# A nanobody against an IS110 family transposase

Let's begin with the surface this nanobody covers. On our target, an IS110 family transposase from Spirosoma, it consists of a helix bearing threonine, leucine, arginine and lysine, together with a neighbouring strand and nearby loops.

Target sequence: MDIRYFVGVDIAKATLDWAVYDGKKIVLQTNTPNTIAGIKTALRLLKTLPDWNPKQAVFCMEHTAPAARRHLQGPLA

Starting nanobody: QVQLVESGGGLVQAGGSLRLSCAASGFTSDDYVTAWYRQAPGKEREWVAAIIISTGEPKYADSVKGRFTISRDNAKNTVYLQMNSLKPEDTAVYYCYVRSDNSYWGQGTQVTVSA

Computed backbone of the complex, before any changes:
Amino acid sequence: MDIRYFVGVDIAKATLDWAVYDGKKIVLQTNTPNTIAGIKTALRLLKTLPDWNPKQAVFCMEHTAPAARRHLQGPLA
Amino acid sequence: QVQLVESGGGLVQAGGSLRLSCAASGFTSDDYVTAWYRQAPGKEREWVAAIIISTGEPKYADSVKGRFTISRDNAKNTVYLQMNSLKPEDTAVYYCYVRSDNSYWGQGTQVTVSA
């Protein structure tokens, strides 16, 4: 598995904020509406990155309230 | 066969303007994206601006926002980069990049901004 790009998406009610990291630096930043059309725009924009291949990318998404993640250790199981 | 022809580079004084063109031929659909990259001496090639050909939606790097405008003329299969309020740090070779199923680079056009 040869990962070239790390795509971070900050999810808000009306907008998505996109940042792409190539292992060294941020190489692309943009925002879009939080809509299907906005997501399609962002995915097309990612194609402007050199050698873009979605199979070599990791997408990490974060909501404004990320505390909902459950912990499966010990007494919480 | 796909061809990209860049033009419009040159020498200009700071505060001046240039318009770059990227004419694309050999594509069979409008399902592609076009971007401008630039590479200054001793630096890595950097993304400057992009346009989604099907929608015309432009996106810009923060360093050029408000000064550069990317646009398209689909009848001519040409994308333009209007560069205003040029600064010496804009000096670079500017490359047109087109992505469809494959990636294509132009040969580059030199932009030189003198103080």
């Amino acid at each position: 598995m040869d990962i070239r790009y790390f795509v971070g998406v900050d999810i808000a009610k009306a907008t998505l904020d996109w940042a792409v990291y190539d292992g060294k630096k941020i190489v692309l930043q943009t925002n879009t509406p939080n809509t299907i059309a906005g997501i399609k725009t962002a995915l097309r924009l990612l194609k402007t990155l050199p050698d873009w291949n979605p199979k070599q990318a990791v997408f990490c998404m974060e909501h404004t309230a990320p505390a909902a993640r459950r912990h499966l250790q010990g007494p919480l199981a | 066969q796909v061809q990209l022809v860049e033009s419009g580079g040159g020498l200009v004084q700071a505060g001046g303007s240039l318009r770059l063109s990227c004419a694309a031929s050999g594509f069979t659909s409008d399902d592609y994206v076009t971007a401008w990259y630039r590479q200054a001496p001793g630096k890595e090639r950097e993304w400057v601006a992009a346009i989604i050909i099907s929608t015309g939606e432009p996106k810009y790097a923060d360093s050029v926002k408000g000064r550069f405008t990317i646009s398209r003329d689909n009848a001519k299969n040409t994308v333009y980069l209007q560069m205003n309020s040029l600064k010496p740090e804009d000096t670079a070779v500017y490359y047109c990049y087109v992505r469809s199923d494959n990636s294509y680079w132009g040969q580059g056009t030199q932009v030189t901004v003198s103080a």

Every structure and binding outcome here is computed, and none is measured. Numbering runs sequentially along each chain rather than by an antibody scheme, and residues belong to the binder unless I assign them to the target.

At the outset, Val33 and Ala35 of CDR1, Tyr37 and Trp47 of the framework, and Tyr97 of CDR3 surround target Thr48, while CDR2 reaches target Thr41 and the strand. Each step makes mutations in the parent sequence, meaning the best design so far, and is compared with it.

## CDR3 and CDR2 along the helix

We start with Tyr97His + Ser100Met, both in CDR3, and the pair is expected to hurt badly. In the parent, Tyr97 rests against target Thr48 and Ser100 grazes target Lys47. The variant has no reliable predicted arrangement, so we cannot tell whether the smaller ring or the longer methionine is responsible.

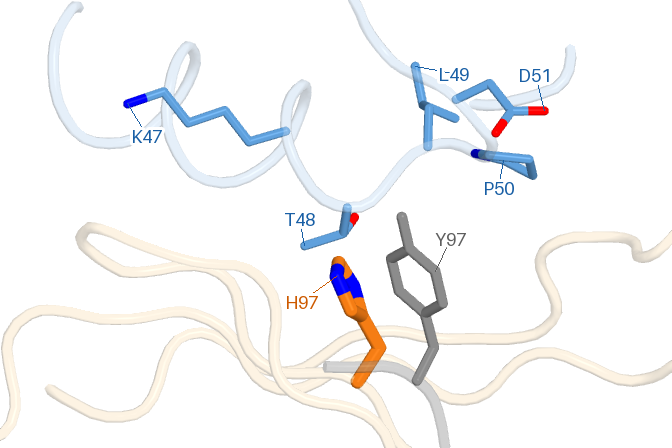
Tyr97His beside target Lys47 through Asp51, with the old side chain gray, the new one orange and target residues blue. Here and below, any dashes link polar atoms that lie close in one sampled model; some don't hold up in repeat predictions, and the text doesn't count them.

Glu57Gln + Tyr97Gln is expected to hurt. Glu57 in CDR2 lies against target Thr41 and hydrogen bonds to it. Glutamine removes the charge there, and at position 97 it removes the ring beside target Thr48. Either loss could matter, but the new contacts are too uncertain to read.

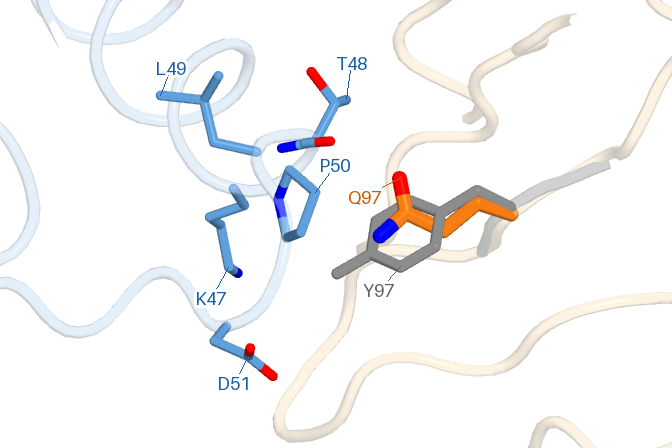
Tyr97Gln, laid onto the parent's pose, near target Lys47 through Asp51.

Next comes Ser54Glu + Ser100Ala, which is expected to help. Ser54 in CDR2 only brushes target Arg44, whereas the longer, negatively charged glutamate forms a salt bridge with it. Position 100 stays at the fringe of target Lys47, and Glu57 loses its packing against target Thr41. The bridge is a plausible explanation, though this step doesn't isolate it. Both mutations enter the parent sequence.

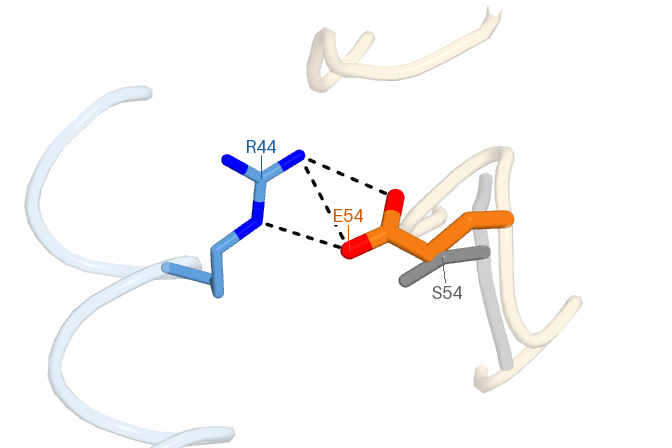
Ser54Glu with target Arg44.

What about Ala100Gly + Ser103Ala? These CDR3 mutations are expected to hurt. Glycine keeps the glancing contact with target Lys47, while Ala103 gives up the serine's faint touch on target Asp51. Such small differences explain little, although glycine may loosen the loop.

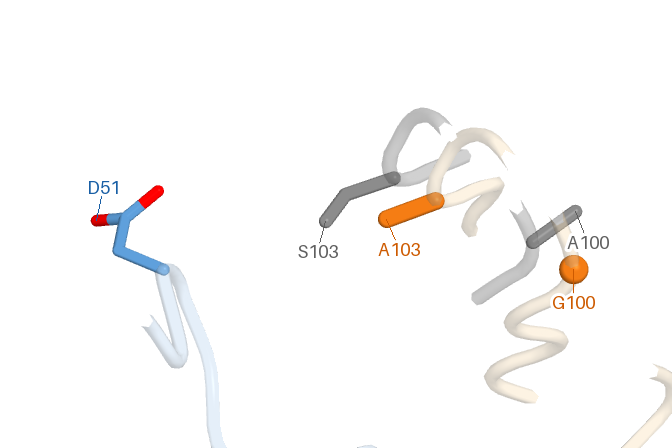
Ala100Gly + Ser103Ala with target Asp51.

Glu54Asp + Ala100Ser is also expected to hurt. Aspartate still forms the salt bridge with target Arg44, serine still grazes target Lys47, and Glu57 even regains its packing on target Thr41. The contacts don't account for this result, and we keep Glu54 and Ala100.

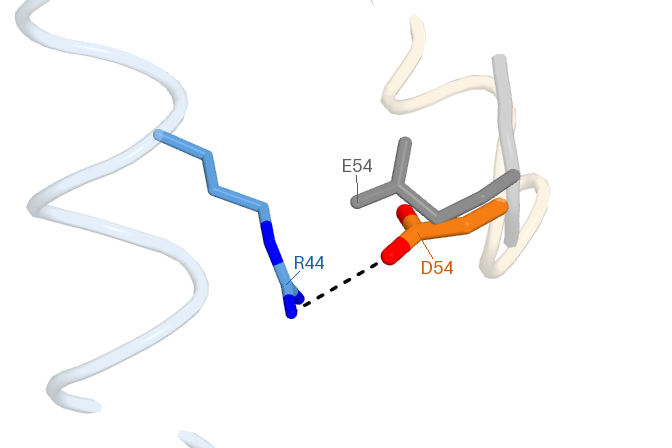
Glu54Asp with target Arg44.

## The loops facing target Arg44 and Lys47

Now take Arg99Glu + Asn102Asp in CDR3, a step that is expected to help. Arg99 lies against target Lys47 and hydrogen bonds to the backbone of target Trp52. Glu99 instead packs against target Arg44, Lys47 and Thr48. Position 102 has no lasting target contact before or after. A more negative loop probably suits this positively charged helix, though neither new side chain shows a salt bridge and we cannot divide the credit.

The binder also shifts on the target. Asp31 and Ala100 now make backbone hydrogen bonds with target Arg44, Val33 gains packing on target Leu45, and Trp47 gains it on target Thr48. In exchange, Val33 leaves target Lys47, Ile52 leaves target Arg44, and framework Glu44 loses its salt bridge to target Lys25. We carry both mutations forward.

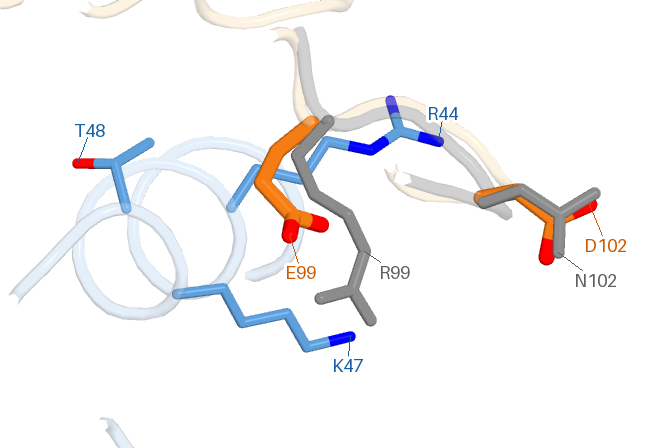
Arg99Glu + Asn102Asp, with the old binder laid onto the new pose, beside target Arg44, Lys47 and Thr48.

From this parent, Glu99Gln + Ala100Ser is expected to hurt a great deal. The variant cannot be placed with confidence, leaving the contacts of both positions with the target helix in doubt. Glutamine is nearly the same shape as glutamate, so I suspect the lost charge near target Arg44 and Lys47, though the serine may contribute.

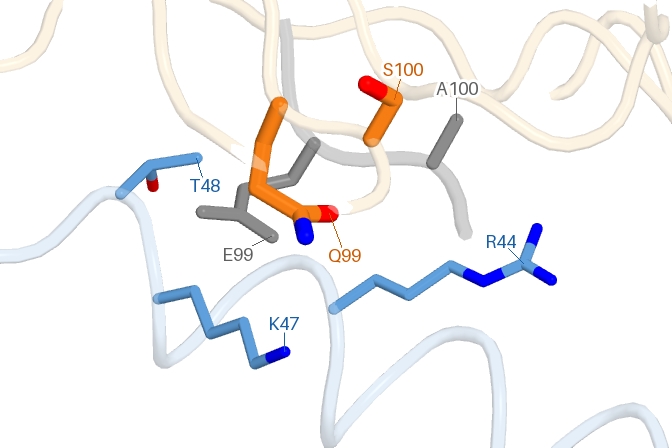
Glu99Gln + Ala100Ser with target Arg44, Lys47 and Thr48.

Pro58Thr + Ala100Ser is expected to hurt as well. Position 58 in CDR2 makes no consistent target contact as either residue, and Ser100 preserves the backbone hydrogen bond to target Arg44. The contacts offer no explanation; perhaps proline's rigidity helps position its neighbours, Glu57 and Lys59.

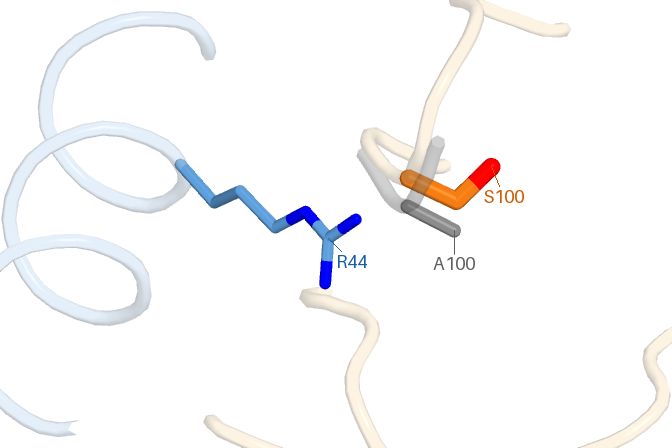
Ala100Ser with target Arg44.

With Glu54Ser + Ala100Ser, the change is expected to help. Since the binder shifted, Glu54 no longer bridges to target Arg44 and merely skims target Thr41; Ser54 has no stable contact. Position 100 keeps its backbone bond to target Arg44. Shedding a charge that has lost its partner may be useful, but that remains an inference. Both starting serines return to the parent sequence.

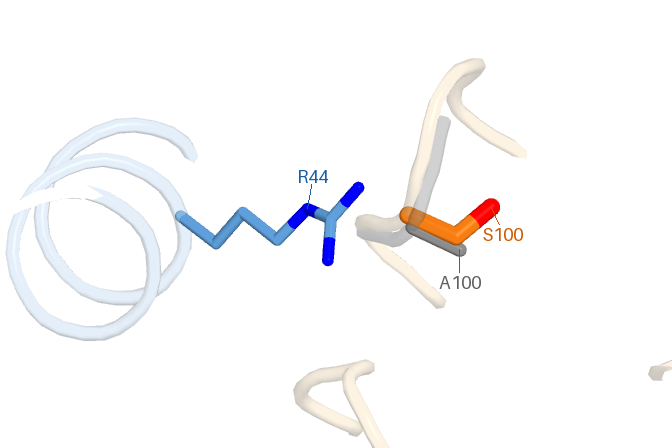
Ala100Ser beside target Arg44.

## Around target Thr48 and the CDR3 rim

Consider Val33Leu + Glu99Asp: it is expected to hurt severely. Val33 fits against target Arg44, Leu45 and Thr48, and Glu99 meets the same helix. No dependable pose emerges for the variant. Leucine may crowd a snug site, while the shorter aspartate keeps the charge but may lack the reach.

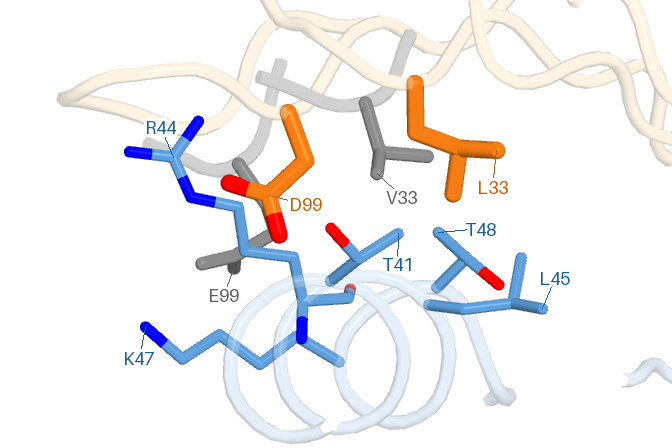
Val33Leu + Glu99Asp with target Thr41, Arg44, Leu45, Lys47 and Thr48.

Val33Asp + Asp101Pro is likewise expected to hurt greatly. The first mutation puts a charge where valine packs against target Leu45. The second removes the salt bridge from Asp101 to target Arg44 and constrains the CDR3 backbone. Both are plausible costs, but we have no trustworthy structure in which to check them.

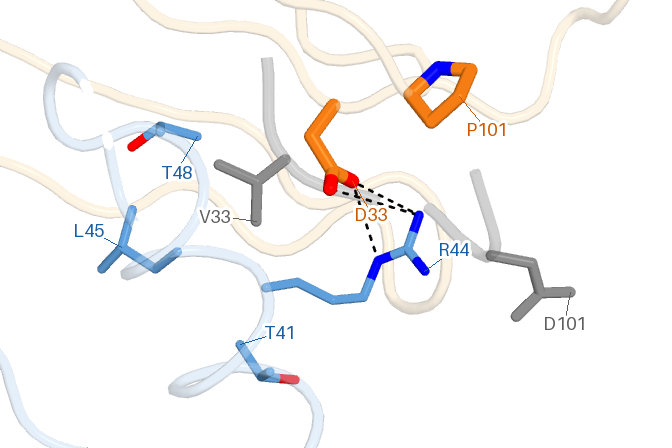
Val33Asp + Asp101Pro with target Thr41, Arg44, Leu45 and Thr48.

We turn to Tyr97Trp + Ser100Gln, which is expected to hurt substantially. Tryptophan reaches target Lys47 in addition to Thr48, and Gln100 retains the backbone bond to target Arg44. But look at CDR1: Val33 loses target Leu45 and Thr48, and Ala35 loses target Thr48 too. The larger residues may be prying the small ones off the helix, so that a local gain costs packing elsewhere.

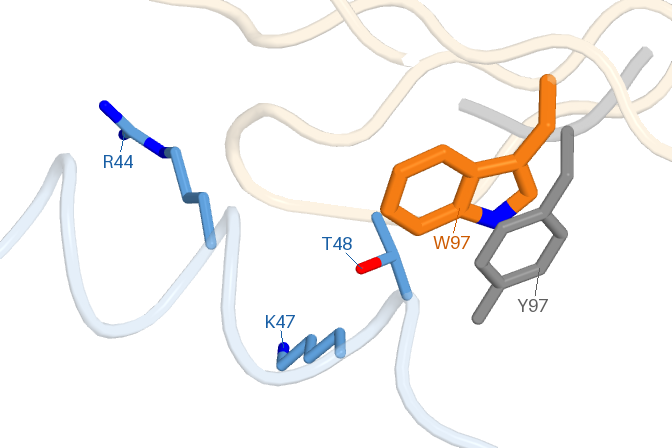
Tyr97Trp with target Arg44, Lys47 and Thr48.

Ser100Asp + Ser103Glu adds two acids to CDR3 and is expected to hurt sharply. Position 100 trades its backbone hydrogen bond to target Arg44 for a salt bridge, position 103 still has no steady partner, and Glu99 loses its packing on target Thr48. The loop already has acids at 99, 101 and 102, so further ones may distort it through repulsion. A new salt bridge doesn't guarantee a better prediction.

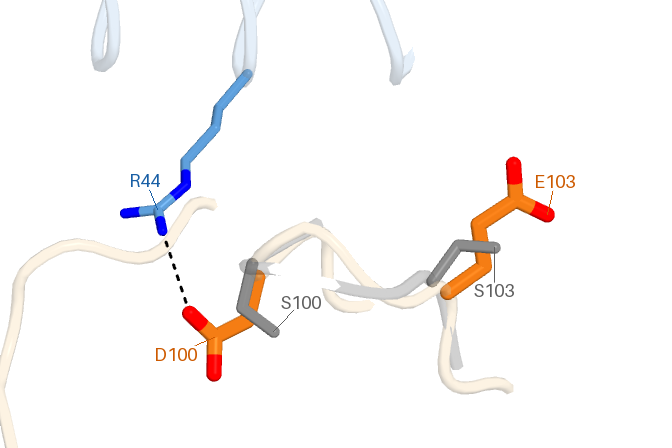
Ser100Asp + Ser103Glu with target Arg44.

And Tyr32Leu + Tyr97Glu? Together they are expected to hurt a lot. Tyr32 in CDR1 has only a light contact with target Arg44, while Tyr97 helps enclose target Thr48. A carboxylate seems a poor substitute for that ring, but the variant's placement is uncertain, and losing Tyr32 could matter too.

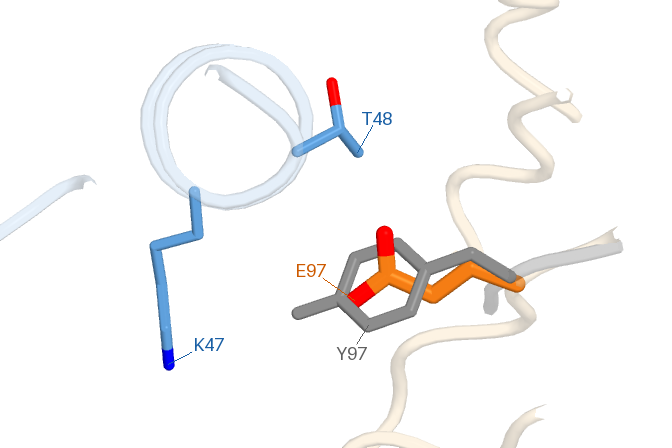
Tyr97Glu, laid onto the parent's pose, with target Lys47 and Thr48.

Ser100Gly + Asp101His is expected to make little difference. Glycine maintains the backbone bond to target Arg44, which needs no side chain. Histidine gives up the aspartate's salt bridge and only brushes that arginine. The bridge therefore looks dispensable, unless glycine compensates for its loss. The parent sequence stays as it is.

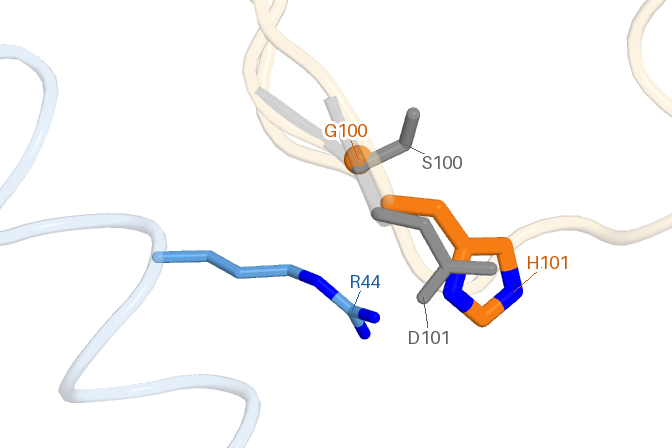
Ser100Gly + Asp101His with target Arg44.

The pair Val33Leu + Asp101Tyr is expected to hurt heavily. It enlarges the side chain against target Arg44, Leu45 and Thr48 and removes the Asp101 salt bridge, and no convincing pose results. Because the previous step tolerates losing that bridge, suspicion falls on added bulk, whether from leucine or tyrosine.

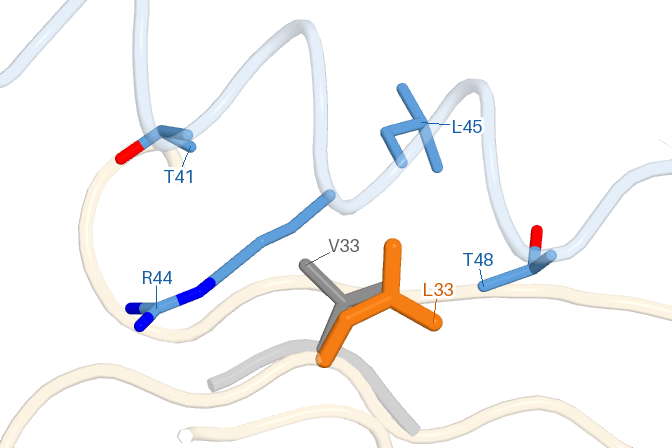
Val33Leu, laid onto the parent's pose, with target Thr41, Arg44, Leu45 and Thr48.

## The helix and the neighbouring strand

Ala35Tyr + Glu57Ser is expected to hurt by a wide margin. In the parent, the methyl group of Ala35 sits against target Thr48, and Glu57 now hydrogen bonds to target Thr30 on the strand. Tyrosine may be too large for the first site and serine too short for the second, though the variant's contacts can't be established.

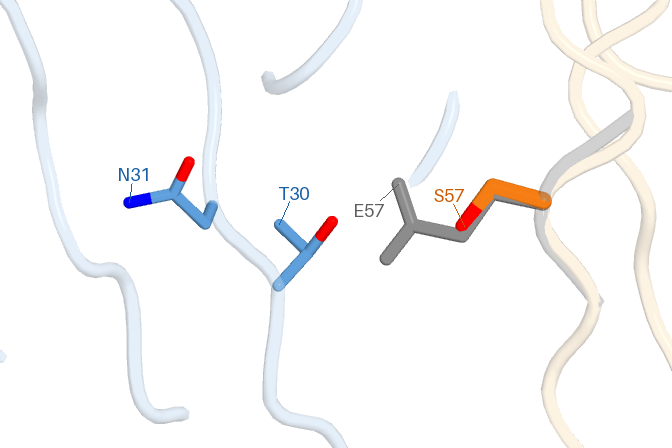
Glu57Ser, laid onto the parent's pose, with target Thr30 and Asn31.

## The whole interface

The best design is the parent sequence established by Glu54Ser + Ala100Ser. Since that step reverses two earlier mutations, it differs from the start only by Arg99Glu + Asn102Asp. It is predicted to be far better than the starting nanobody, with moderate confidence in the modelled interface.

Final nanobody: QVQLVESGGGLVQAGGSLRLSCAASGFTSDDYVTAWYRQAPGKEREWVAAIIISTGEPKYADSVKGRFTISRDNAKNTVYLQMNSLKPEDTAVYYCYVESDDSYWGQGTQVTVSA

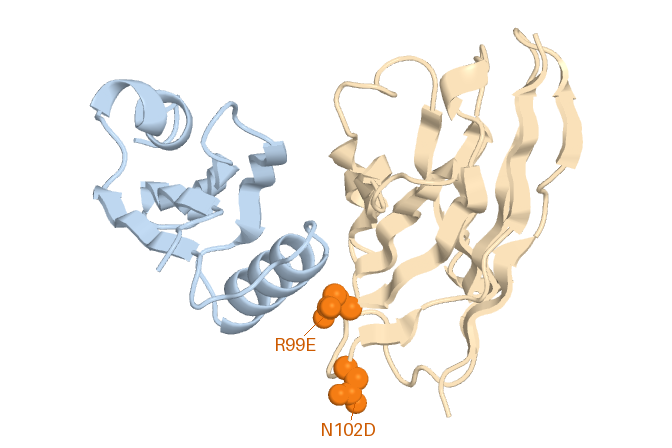
The final complex, with the target pale blue, the binder pale orange and the side chains of Arg99Glu + Asn102Asp as orange spheres.

So what does this target want? Around target Thr48, the predictions favor small, nonpolar Val33 and Ala35 alongside aromatic Tyr97. Every step that changes one of these fares worse, although each also carries a second mutation. Framework Tyr37 and Trp47 add hydrogen bonds to target Thr48 and packing on target Pro50. Farther out, Glu57 and Lys59 hydrogen bond to the strand, and Asp62 pairs with target Lys25. Of these five, only Glu57 is ever mutated, so their roles rest mainly on the modelled structure.

Facing target Arg44 and Lys47, the predictions favor an acidic CDR3, with glutamate at 99 accompanied by aspartate at 102. Asp31 and Asp101 form salt bridges to target Arg44, though the one from Asp101 appears negotiable. Position 100 contributes through its backbone, and a small residue such as serine is enough. The things to avoid are extra bulk or charge at 33 and 35, replacing the tyrosine at 97, and crowding more acids into CDR3. The predictions favor charge complementarity as long as the close fit around target Thr48 survives.